The target was a bacterial ferrous iron transporter FeoA-like domain-containing protein: MKLSQIKIGQRFRVLKVDSEGEIGKRLVEMGFVFGAEGRVIRVALLGDPIQICLGGYNISIRKSEAEKIIVEQLPECRKIRNRHGRRWWWNR

The starting binder was a 126-residue nanobody: QVQLVESGGGLVQAGGSLRLSCAVSGRTSNVFRTGWFRQAPGKEREFVATILWINDYTLYADSVKGRFTISRDTAKNMVFLQMNSLKIEDTALYYCAVGPNPDAPRARDRNGYVYWGQGTQVTVSS

Predicted complex (target, then binder):
Amino acid sequence: MKLSQIKIGQRFRVLKVDSEGEIGKRLVEMGFVFGAEGRVIRVALLGDPIQICLGGYNISIRKSEAEKIIVEQLPECRKIRNRHGRRWWWNR
Amino acid sequence: QVQLVESGGGLVQAGGSLRLSCAVSGRTSNVFRTGWFRQAPGKEREFVATILWINDYTLYADSVKGRFTISRDTAKNMVFLQMNSLKIEDTALYYCAVGPNPDAPRARDRNGYVYWGQGTQVTVSS
């Protein structure tokens, strides 16, 4: 499935990225490689960009970029930390 | 703020090896990439190598691929550049740099790096 299809709060693992184009090369340089794990945190009020946590880093990508990333959805394995004890830009 | 201190530069004969170190300190939670750039006299600062802190993914300039290896010690926030099979054209001032922003346009572009060290001189003699 595409990363653009992952719902807010859901976890994913990267299976592949179309790296032939300039956009795909940028996505790899942002850390989107085989086996990378992340979570969709939010979508901006205008529907684009999509904010994700990838390996503990907050990353904003366009919906069109997320469509180039093939993922598998991961089940929720542990509870999300209490929001009061977390700064979501700096926490991993 | 992030602070960078390079070390390990020196004089070495062609074909030799040298290991550069970069100590990264300060607000290291804001570090996404650490890269090495170099500047020879009269030339622009050029990309050498970079490593992503998220997964240790590495990129190299074509001119150093196969000869140089970038790595890091995650416990100590140290980044290393192992330089093997050194050539006279590798002579330059070597800078360590930090890119805090994963959204930067290109990992090879010096404009994507915000914090810079003072540099360490590498001189390769024949």
């Amino acid at each position: 499935m595409k990363l653009s299809q992952i719902k807010i709060g859901q976890r994913f693992r990267v299976l592949k990225v179309d790296s032939e184009g300039e956009i795909g090369k940028r996505l790899v340089e942002m850390g989107f490689v085989f086996g990378a794990e992340g979570r969709v945190i939010r979508v901006a009020l205008l529907g684009d960009p999509i904010q994700i946590c990838l390996g503990g880093y907050n990353i904003s990508i366009r919906k069109s970029e997320a469509e180039k990333i093939i993922v598998e959805q991961l089940p929720e394995c542990r509870k999300i930390r209490n929001r009061h004890g977390r700064r979501w830009w700096w926490n991993r | 703020q992030v602070q960078l201190v390079e070390s390990g530069g020196g004089l070495v004969q062609a074909g030799g090896s040298l290991r550069l170190s970069c100590a990264v300190s300060g607000r290291t939670s804001n570090v996404f990439r650490t890269g090495w750039f170099r500047q020879a006299p009269g030339k622009e600062r050029e990309f050498v190598a970079t490593i992503l802190w998220i997964n240790d993914y590495t990129l190299y300039a074509d001119s150093v691929k196969g000869r140089f290896t970038i790595s890091r010690d995650t416990a100590k926030n140290m980044v290393f550049l192992q330089m093997n099979s050194l050539k006279i054209e590798d002579t330059a001032l070597y800078y360590c740099a930090v890119g805090p922003n994963p959204d930067a346009p290109r990992a090879r572009d010096r404009n994507g790096y915000v914090y810079w060290g003072q540099g360490t001189q590498v001189t390769v003699s024949s």

The site spanned a target helix bearing Arg26, Val28, Glu29 and Met30, the loop after it, and strands bearing Leu54, Tyr57 and Ile59. The nanobody's CDR1 loop lay against target Met30 and Tyr57, CDR2 reached from the strands to the helix, and CDR3 met target Arg26, Glu29 and Ile59. Numbering runs sequentially along each chain and follows no antibody scheme.

All structures and changes in binding were computed, not measured. Each variant was compared with its parent, the best design up to that point.

## Variant 1: N30F/L59Y/P105L/R106T

In the parent, Leu59 rested on target Glu29, the Pro105 backbone hydrogen-bonded to target Arg26, Arg106 grazed Glu29, and Asn30 had no lasting contact. The variant looked like a worse binder in the prediction. It had no reliable pose, so the loss could not be traced to any one substitution.

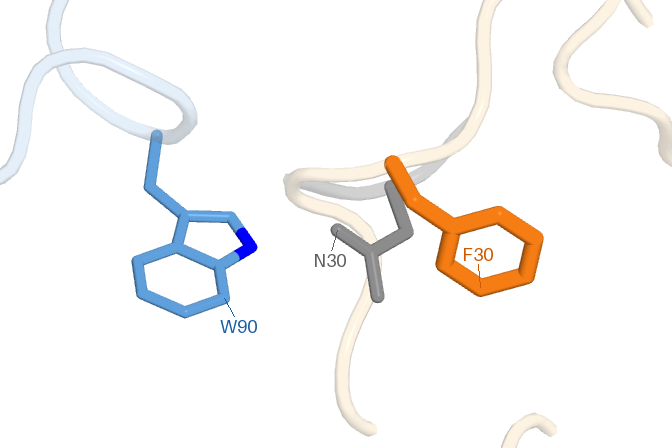
N30F is overlaid on the parent's pose near target Trp90, with the old side chain gray, the new one orange and the target's residues blue. These views use one predicted model apiece and draw its polar contacts as dashes; some don't hold up in repeat predictions, and the text doesn't count them.

## Variant 2: D103M

Asp103 in CDR3 only brushed target Arg26, Met30, Ile59 and Ser60. The computed verdict on methionine here was roughly neutral, and the parent was kept. Methionine could in principle suit the two hydrophobic neighbors, but the pose was too uncertain to show whether it reached them.

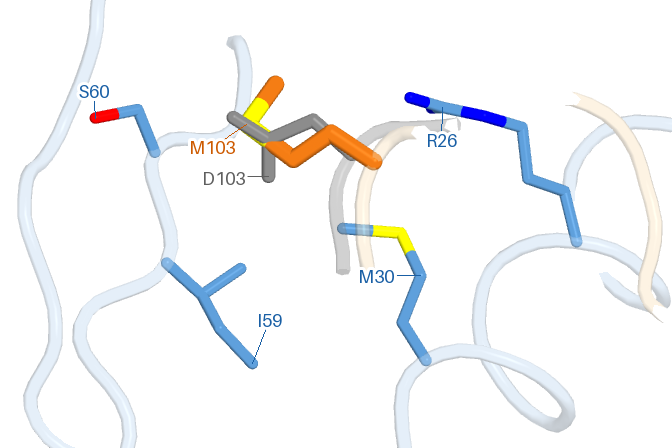
D103M is shown with target Arg26, Met30, Ile59 and Ser60.

## Variant 3: A107N

Ala107 in CDR3 sat against target Glu29 and hydrogen-bonded to it through its backbone. The calculation for A107N gave weaker binding. Asparagine is larger and more polar than alanine, but no dependable pose emerged to explain its cost in this parent.

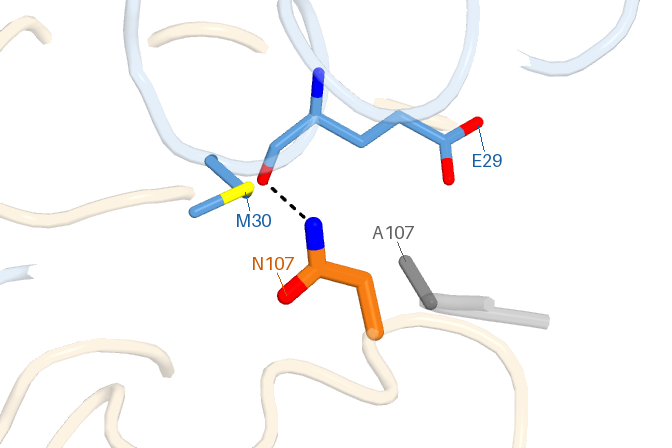
A107N is shown beside target Glu29 and Met30.

## Variant 4: F32R/I54W/P105T

Binder Phe32 lay on target Met30 and Tyr57, binder Ile54 on target Leu54, Gly55 and Tyr57, and the binder's Pro105 backbone bonded to target Arg26. Introducing these substitutions lowered the predicted affinity. The new contacts were unresolved, though a charge and a bulky ring may both have fitted this largely hydrophobic patch poorly.

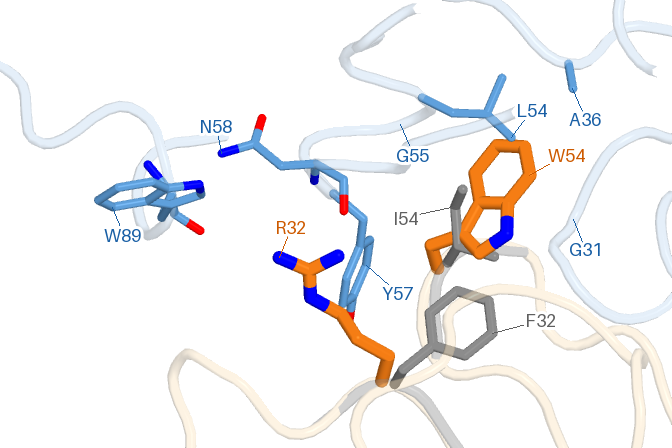
I54W and F32R are overlaid on the parent's pose, with target residues including Leu54, Gly55 and Tyr57.

## Variant 5: L52I

Leu52 in CDR2 made only glancing contact with target Val28, Glu29 and Gly31. The L52I variant was modelled as a poorer binder than the parent. It could not be placed with confidence. Isoleucine branches closer to the backbone and may have disturbed the loop, but the contacts offered no explanation.

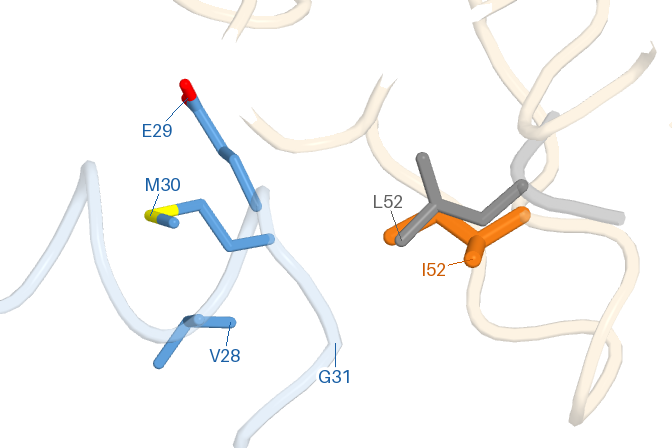
L52I is shown with target Val28, Glu29, Met30 and Gly31.

## Variant 6: R27A/L52I/Y57L/P105L

The binder's Tyr57 covered target Val28 and Val33, its Leu52 skimmed the end of the helix, and its Pro105 backbone bonded to target Arg26. Binder Arg27 had no persistent partner. The set was predicted to destabilize binding and gave no trustworthy pose. Since L52I had been unfavorable alone, the result said little about the other substitutions.

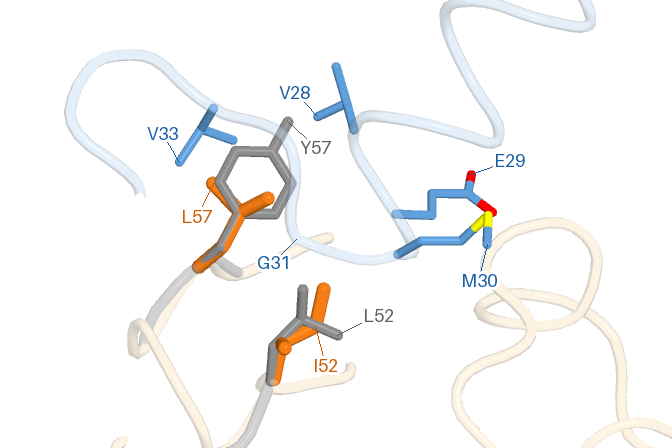
Y57L and L52I are overlaid on the parent's pose near target Val28, Glu29, Gly31 and Val33.

## Variant 7: L52K/I54H/A107H

Binder Leu52 lightly touched the end of the helix, Ile54 leaned on target Leu54, Gly55 and Tyr57, and binder Ala107 held target Glu29. Weaker binding was computed for the combination. Its pose was uncertain, although replacing three nonpolar side chains with polar ones plausibly made the surface costlier to bury.

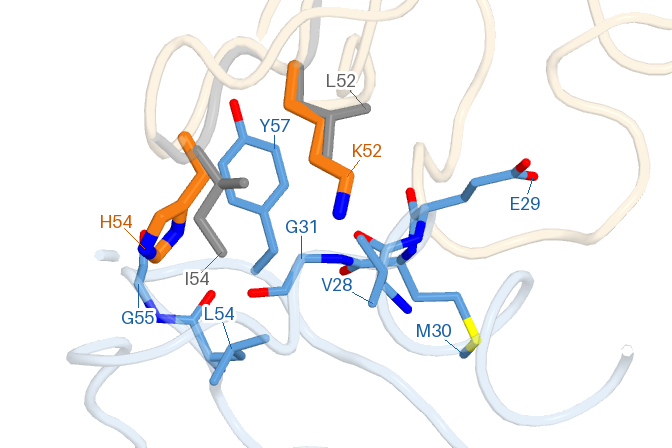
I54H and L52K are overlaid on the parent's pose, with target residues including Val28, Glu29, Leu54 and Tyr57.

## Variant 8: W53R/L59F/A107N

In CDR2, Trp53 scarcely reached target Tyr57, while Leu59 rested on target Glu29, as did Ala107 in CDR3. Introducing these substitutions raised the predicted affinity greatly, and the variant became the parent.

Binder Arg53 now lay against target Tyr57, binder Phe59 covered target Val28 as well as Glu29, and Asn107 kept alanine's contacts. Elsewhere in the binder, Ile54 gained contact with target Gly31, Asn55 hydrogen-bonded to the backbone of target Phe34, and the Ala104 backbone bonded to target Arg26.

Arginine's flat charged group suits an aromatic ring, and phenylalanine offers a broader surface than leucine, so both may have helped seat the loops. Neither was tested alone. A107N had been unfavorable by itself, so its companions apparently either outweighed it or changed its effect.

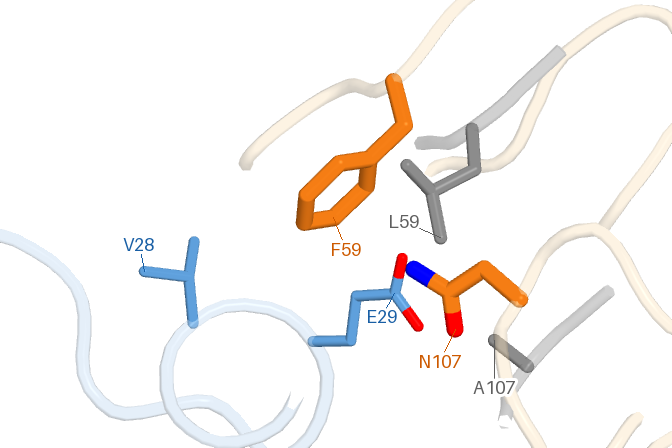
L59F and A107N are shown with target Val28 and Glu29.

## Variant 9: A104V

Ala104 in CDR3 hydrogen-bonded through its backbone to target Arg26. The A104V variant looked like a far worse binder in the model. Val104 lost that bond and hardly met Arg26. Its branched side chain probably shifted the loop, suggesting that even a backbone contact can depend on the side chain attached.

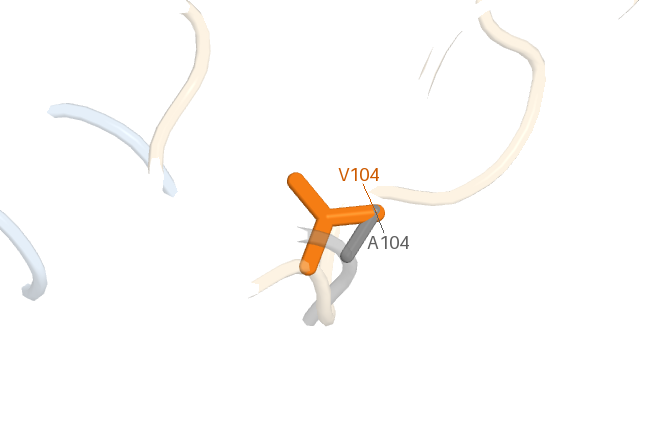
A104V is shown with no target residue close enough to be drawn.

## Variant 10: V31D/F32I/Y57D

In CDR1, the Val31 backbone bonded to target Tyr57, and Phe32 pressed on that residue and target Met30. The binder's own Tyr57 covered target Val28 and Val33. The predicted verdict was strongly destabilizing for binding. No credible pose remained, perhaps because two aromatic rings were removed and two charges added where the packing had been largely nonpolar.

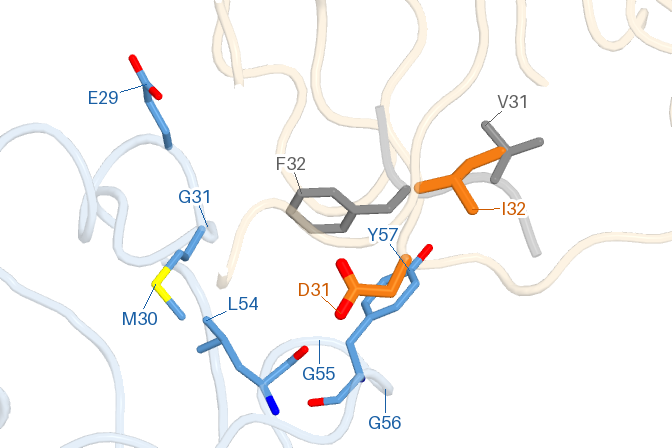
F32I and V31D are overlaid on the parent's pose, with target residues including Met30, Leu54 and Tyr57.

## Variant 11: N107F

Binder Asn107 nestled against target Glu29 and bonded to it through its backbone. The calculation for N107F gave much weaker binding. Phe107 still touched Glu29, but the hydrogen bond was gone, as was one from binder Arg33 to the Glu29 backbone. The ring was probably too bulky to preserve that close polar fit.

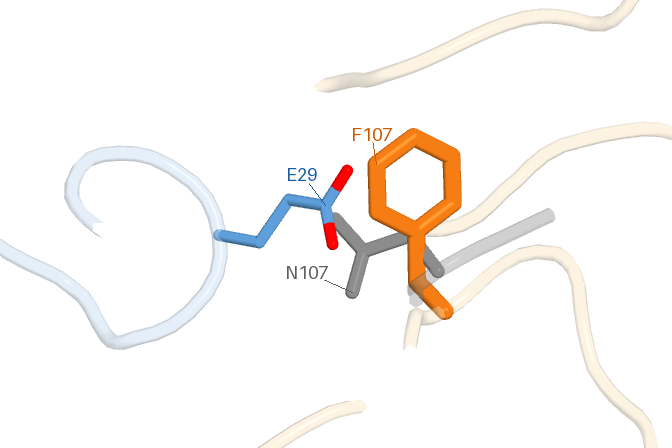
N107F is shown beside target Glu29.

## Variant 12: S29F/D103E/R106E

In this parent, Arg106 formed salt bridges with target Glu22 and Glu29 and lay along target Arg26 and Glu29. Binder Asp103 bonded to Arg26 through its backbone, and binder Ser29 grazed target Tyr57. The substitutions sharply lowered the predicted affinity.

Binder Phe29 remained marginal, while Glu103 touched target Ile59 and bonded to the backbone of target Ser60. Binder Glu106 put a negative charge beside both target glutamates. Turning attraction into repulsion was the likeliest cause, though it was not isolated.

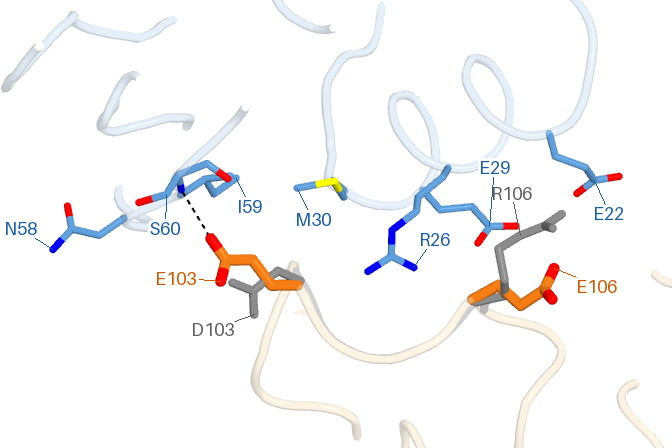
R106E and D103E are shown with target residues including Glu22, Arg26, Glu29, Ile59 and Ser60.

## Variant 13: S29F/N101S/D103M/R110P

Binder Asp103 had its backbone bond to target Arg26, Ser29 just reached target Tyr57, and binder Asn101 and Arg110 made no lasting contact. The variant was modelled as a better binder and became the parent.

Met103 kept the backbone bond and settled onto target Met30 and Ile59, and binder Pro102 also reached Met30. The other new residues had no stable target contact. Binder Arg33 lost its bond to target Glu29, and binder Ile54 its contact with target Gly31. Added hydrophobic packing was a plausible reason for the gain, but D103M had been neutral in the starting design, so any benefit probably depended on other substitutions.

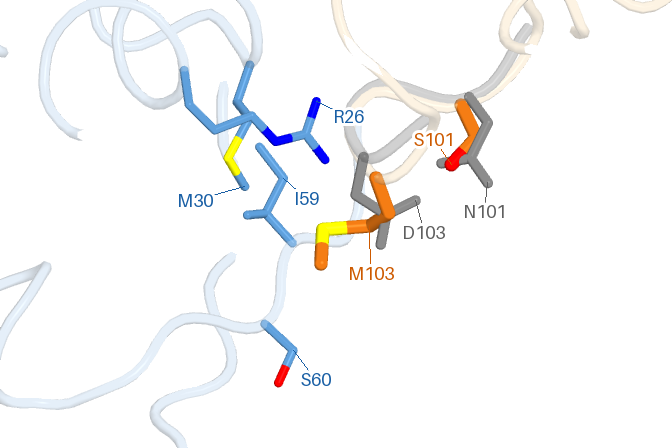
D103M and N101S are shown with target Arg26, Met30, Ile59 and Ser60.

## Variant 14: P100L

Pro100 in CDR3 had no consistent contact with the target. P100L was predicted to stabilize binding and was carried forward. Leu100 made no regular contact either, but binder Arg33 no longer sat close to the like charge of target Arg26. Removing proline's backbone constraint may have let the loops adjust and eased that repulsion.

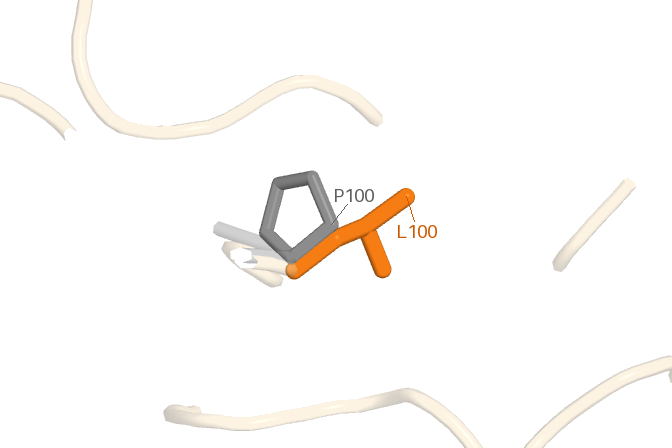
P100L is shown with no target residue near enough to be drawn.

## Variant 15: R53L/F59R/N107D

Binder Arg53 lay against target Tyr57 and hydrogen-bonded to it, binder Phe59 covered target Val28 and Glu29, and binder Asn107 held Glu29. Far weaker binding was computed for this variant. Without a reliable pose, the reasons could only be inferred: leucine lacked a hydrogen-bonding side chain, arginine brought a charge near Val28, and aspartate risked repelling Glu29.

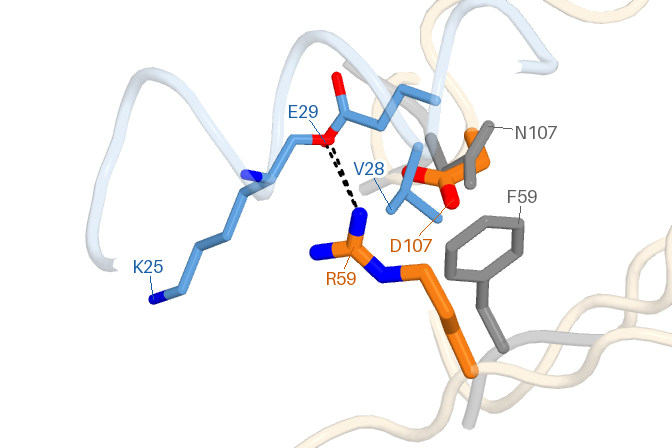
F59R and N107D are shown with target Lys25, Val28 and Glu29.

## Variant 16: I54D/Y57F/N107D

Binder Ile54 was tucked among target Gly31, Ala36, Leu54, Gly55 and Tyr57. The binder's Tyr57 lay on target Val28 and Val33, and its Asn107 on target Glu29. Introducing these substitutions greatly lowered the predicted affinity and left the pose uncertain. Aspartates in a nonpolar hollow and beside a glutamate seemed likelier causes than the loss of a hydroxyl, but the effects were not separated.

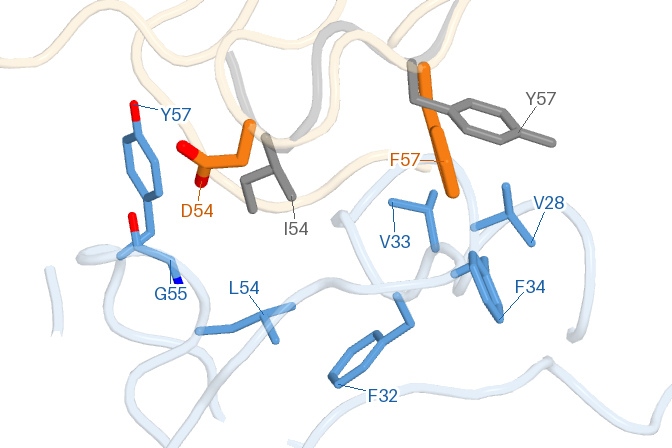
I54D and Y57F are overlaid on the parent's pose, with target residues including Val28, Val33, Leu54 and Tyr57.

## The final design

The best design was variant 14, which carried S29F/W53R/L59F/P100L/N101S/D103M/A107N/R110P. It had a confidently modelled interface and was predicted to bind far better than the starting nanobody.

Its sequence was: QVQLVESGGGLVQAGGSLRLSCAVSGRTFNVFRTGWFRQAPGKEREFVATILRINDYTFYADSVKGRFTISRDTAKNMVFLQMNSLKIEDTALYYCAVGLSPMAPRNRDPNGYVYWGQGTQVTVSS

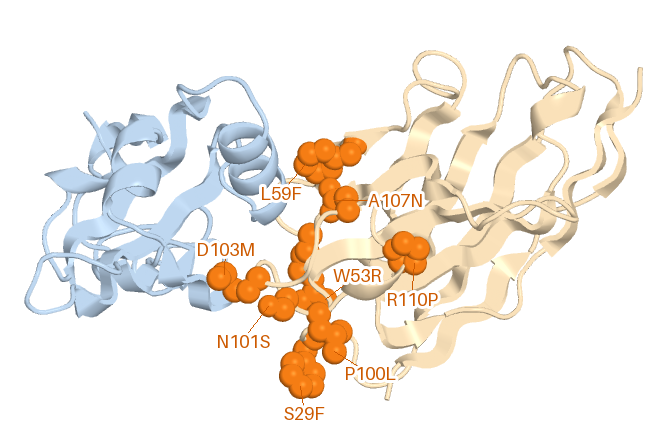
The whole final complex is shown with the target pale blue, the binder pale orange and the side chains that differ from the start as orange spheres.

## What the predictions favored

Across the target's nonpolar surface, the predictions favored a binder with hydrophobic and aromatic side chains. Binder Phe32, Pro102 and Met103 gathered around target Met30, with target Tyr57 and Ile59 alongside. Binder Ile54 sat by target Leu54, and binder Tyr57 and Phe59 covered target Val28. Hydrogen bonds edged this surface, from binder Arg53 and the Val31 backbone to target Tyr57, and from binder Asn55 to the backbone of target Phe34.

At the charged helix, the favored binder offered a positive Arg106 to target Glu22 and Glu29. It also kept the CDR3 backbone within bonding reach of target Arg26 and Glu29, with a small alanine at 104 and a compact residue at 107. Away from the interface, leucine was preferred to proline at binder position 100.

The clearest things to avoid in the binder were valine at 104 and phenylalanine at 107, each tested alone. Combined substitutions also argued, less directly, against acidic residues at 106 or 107 and against charges at the packing positions 32, 54, 57 and 59.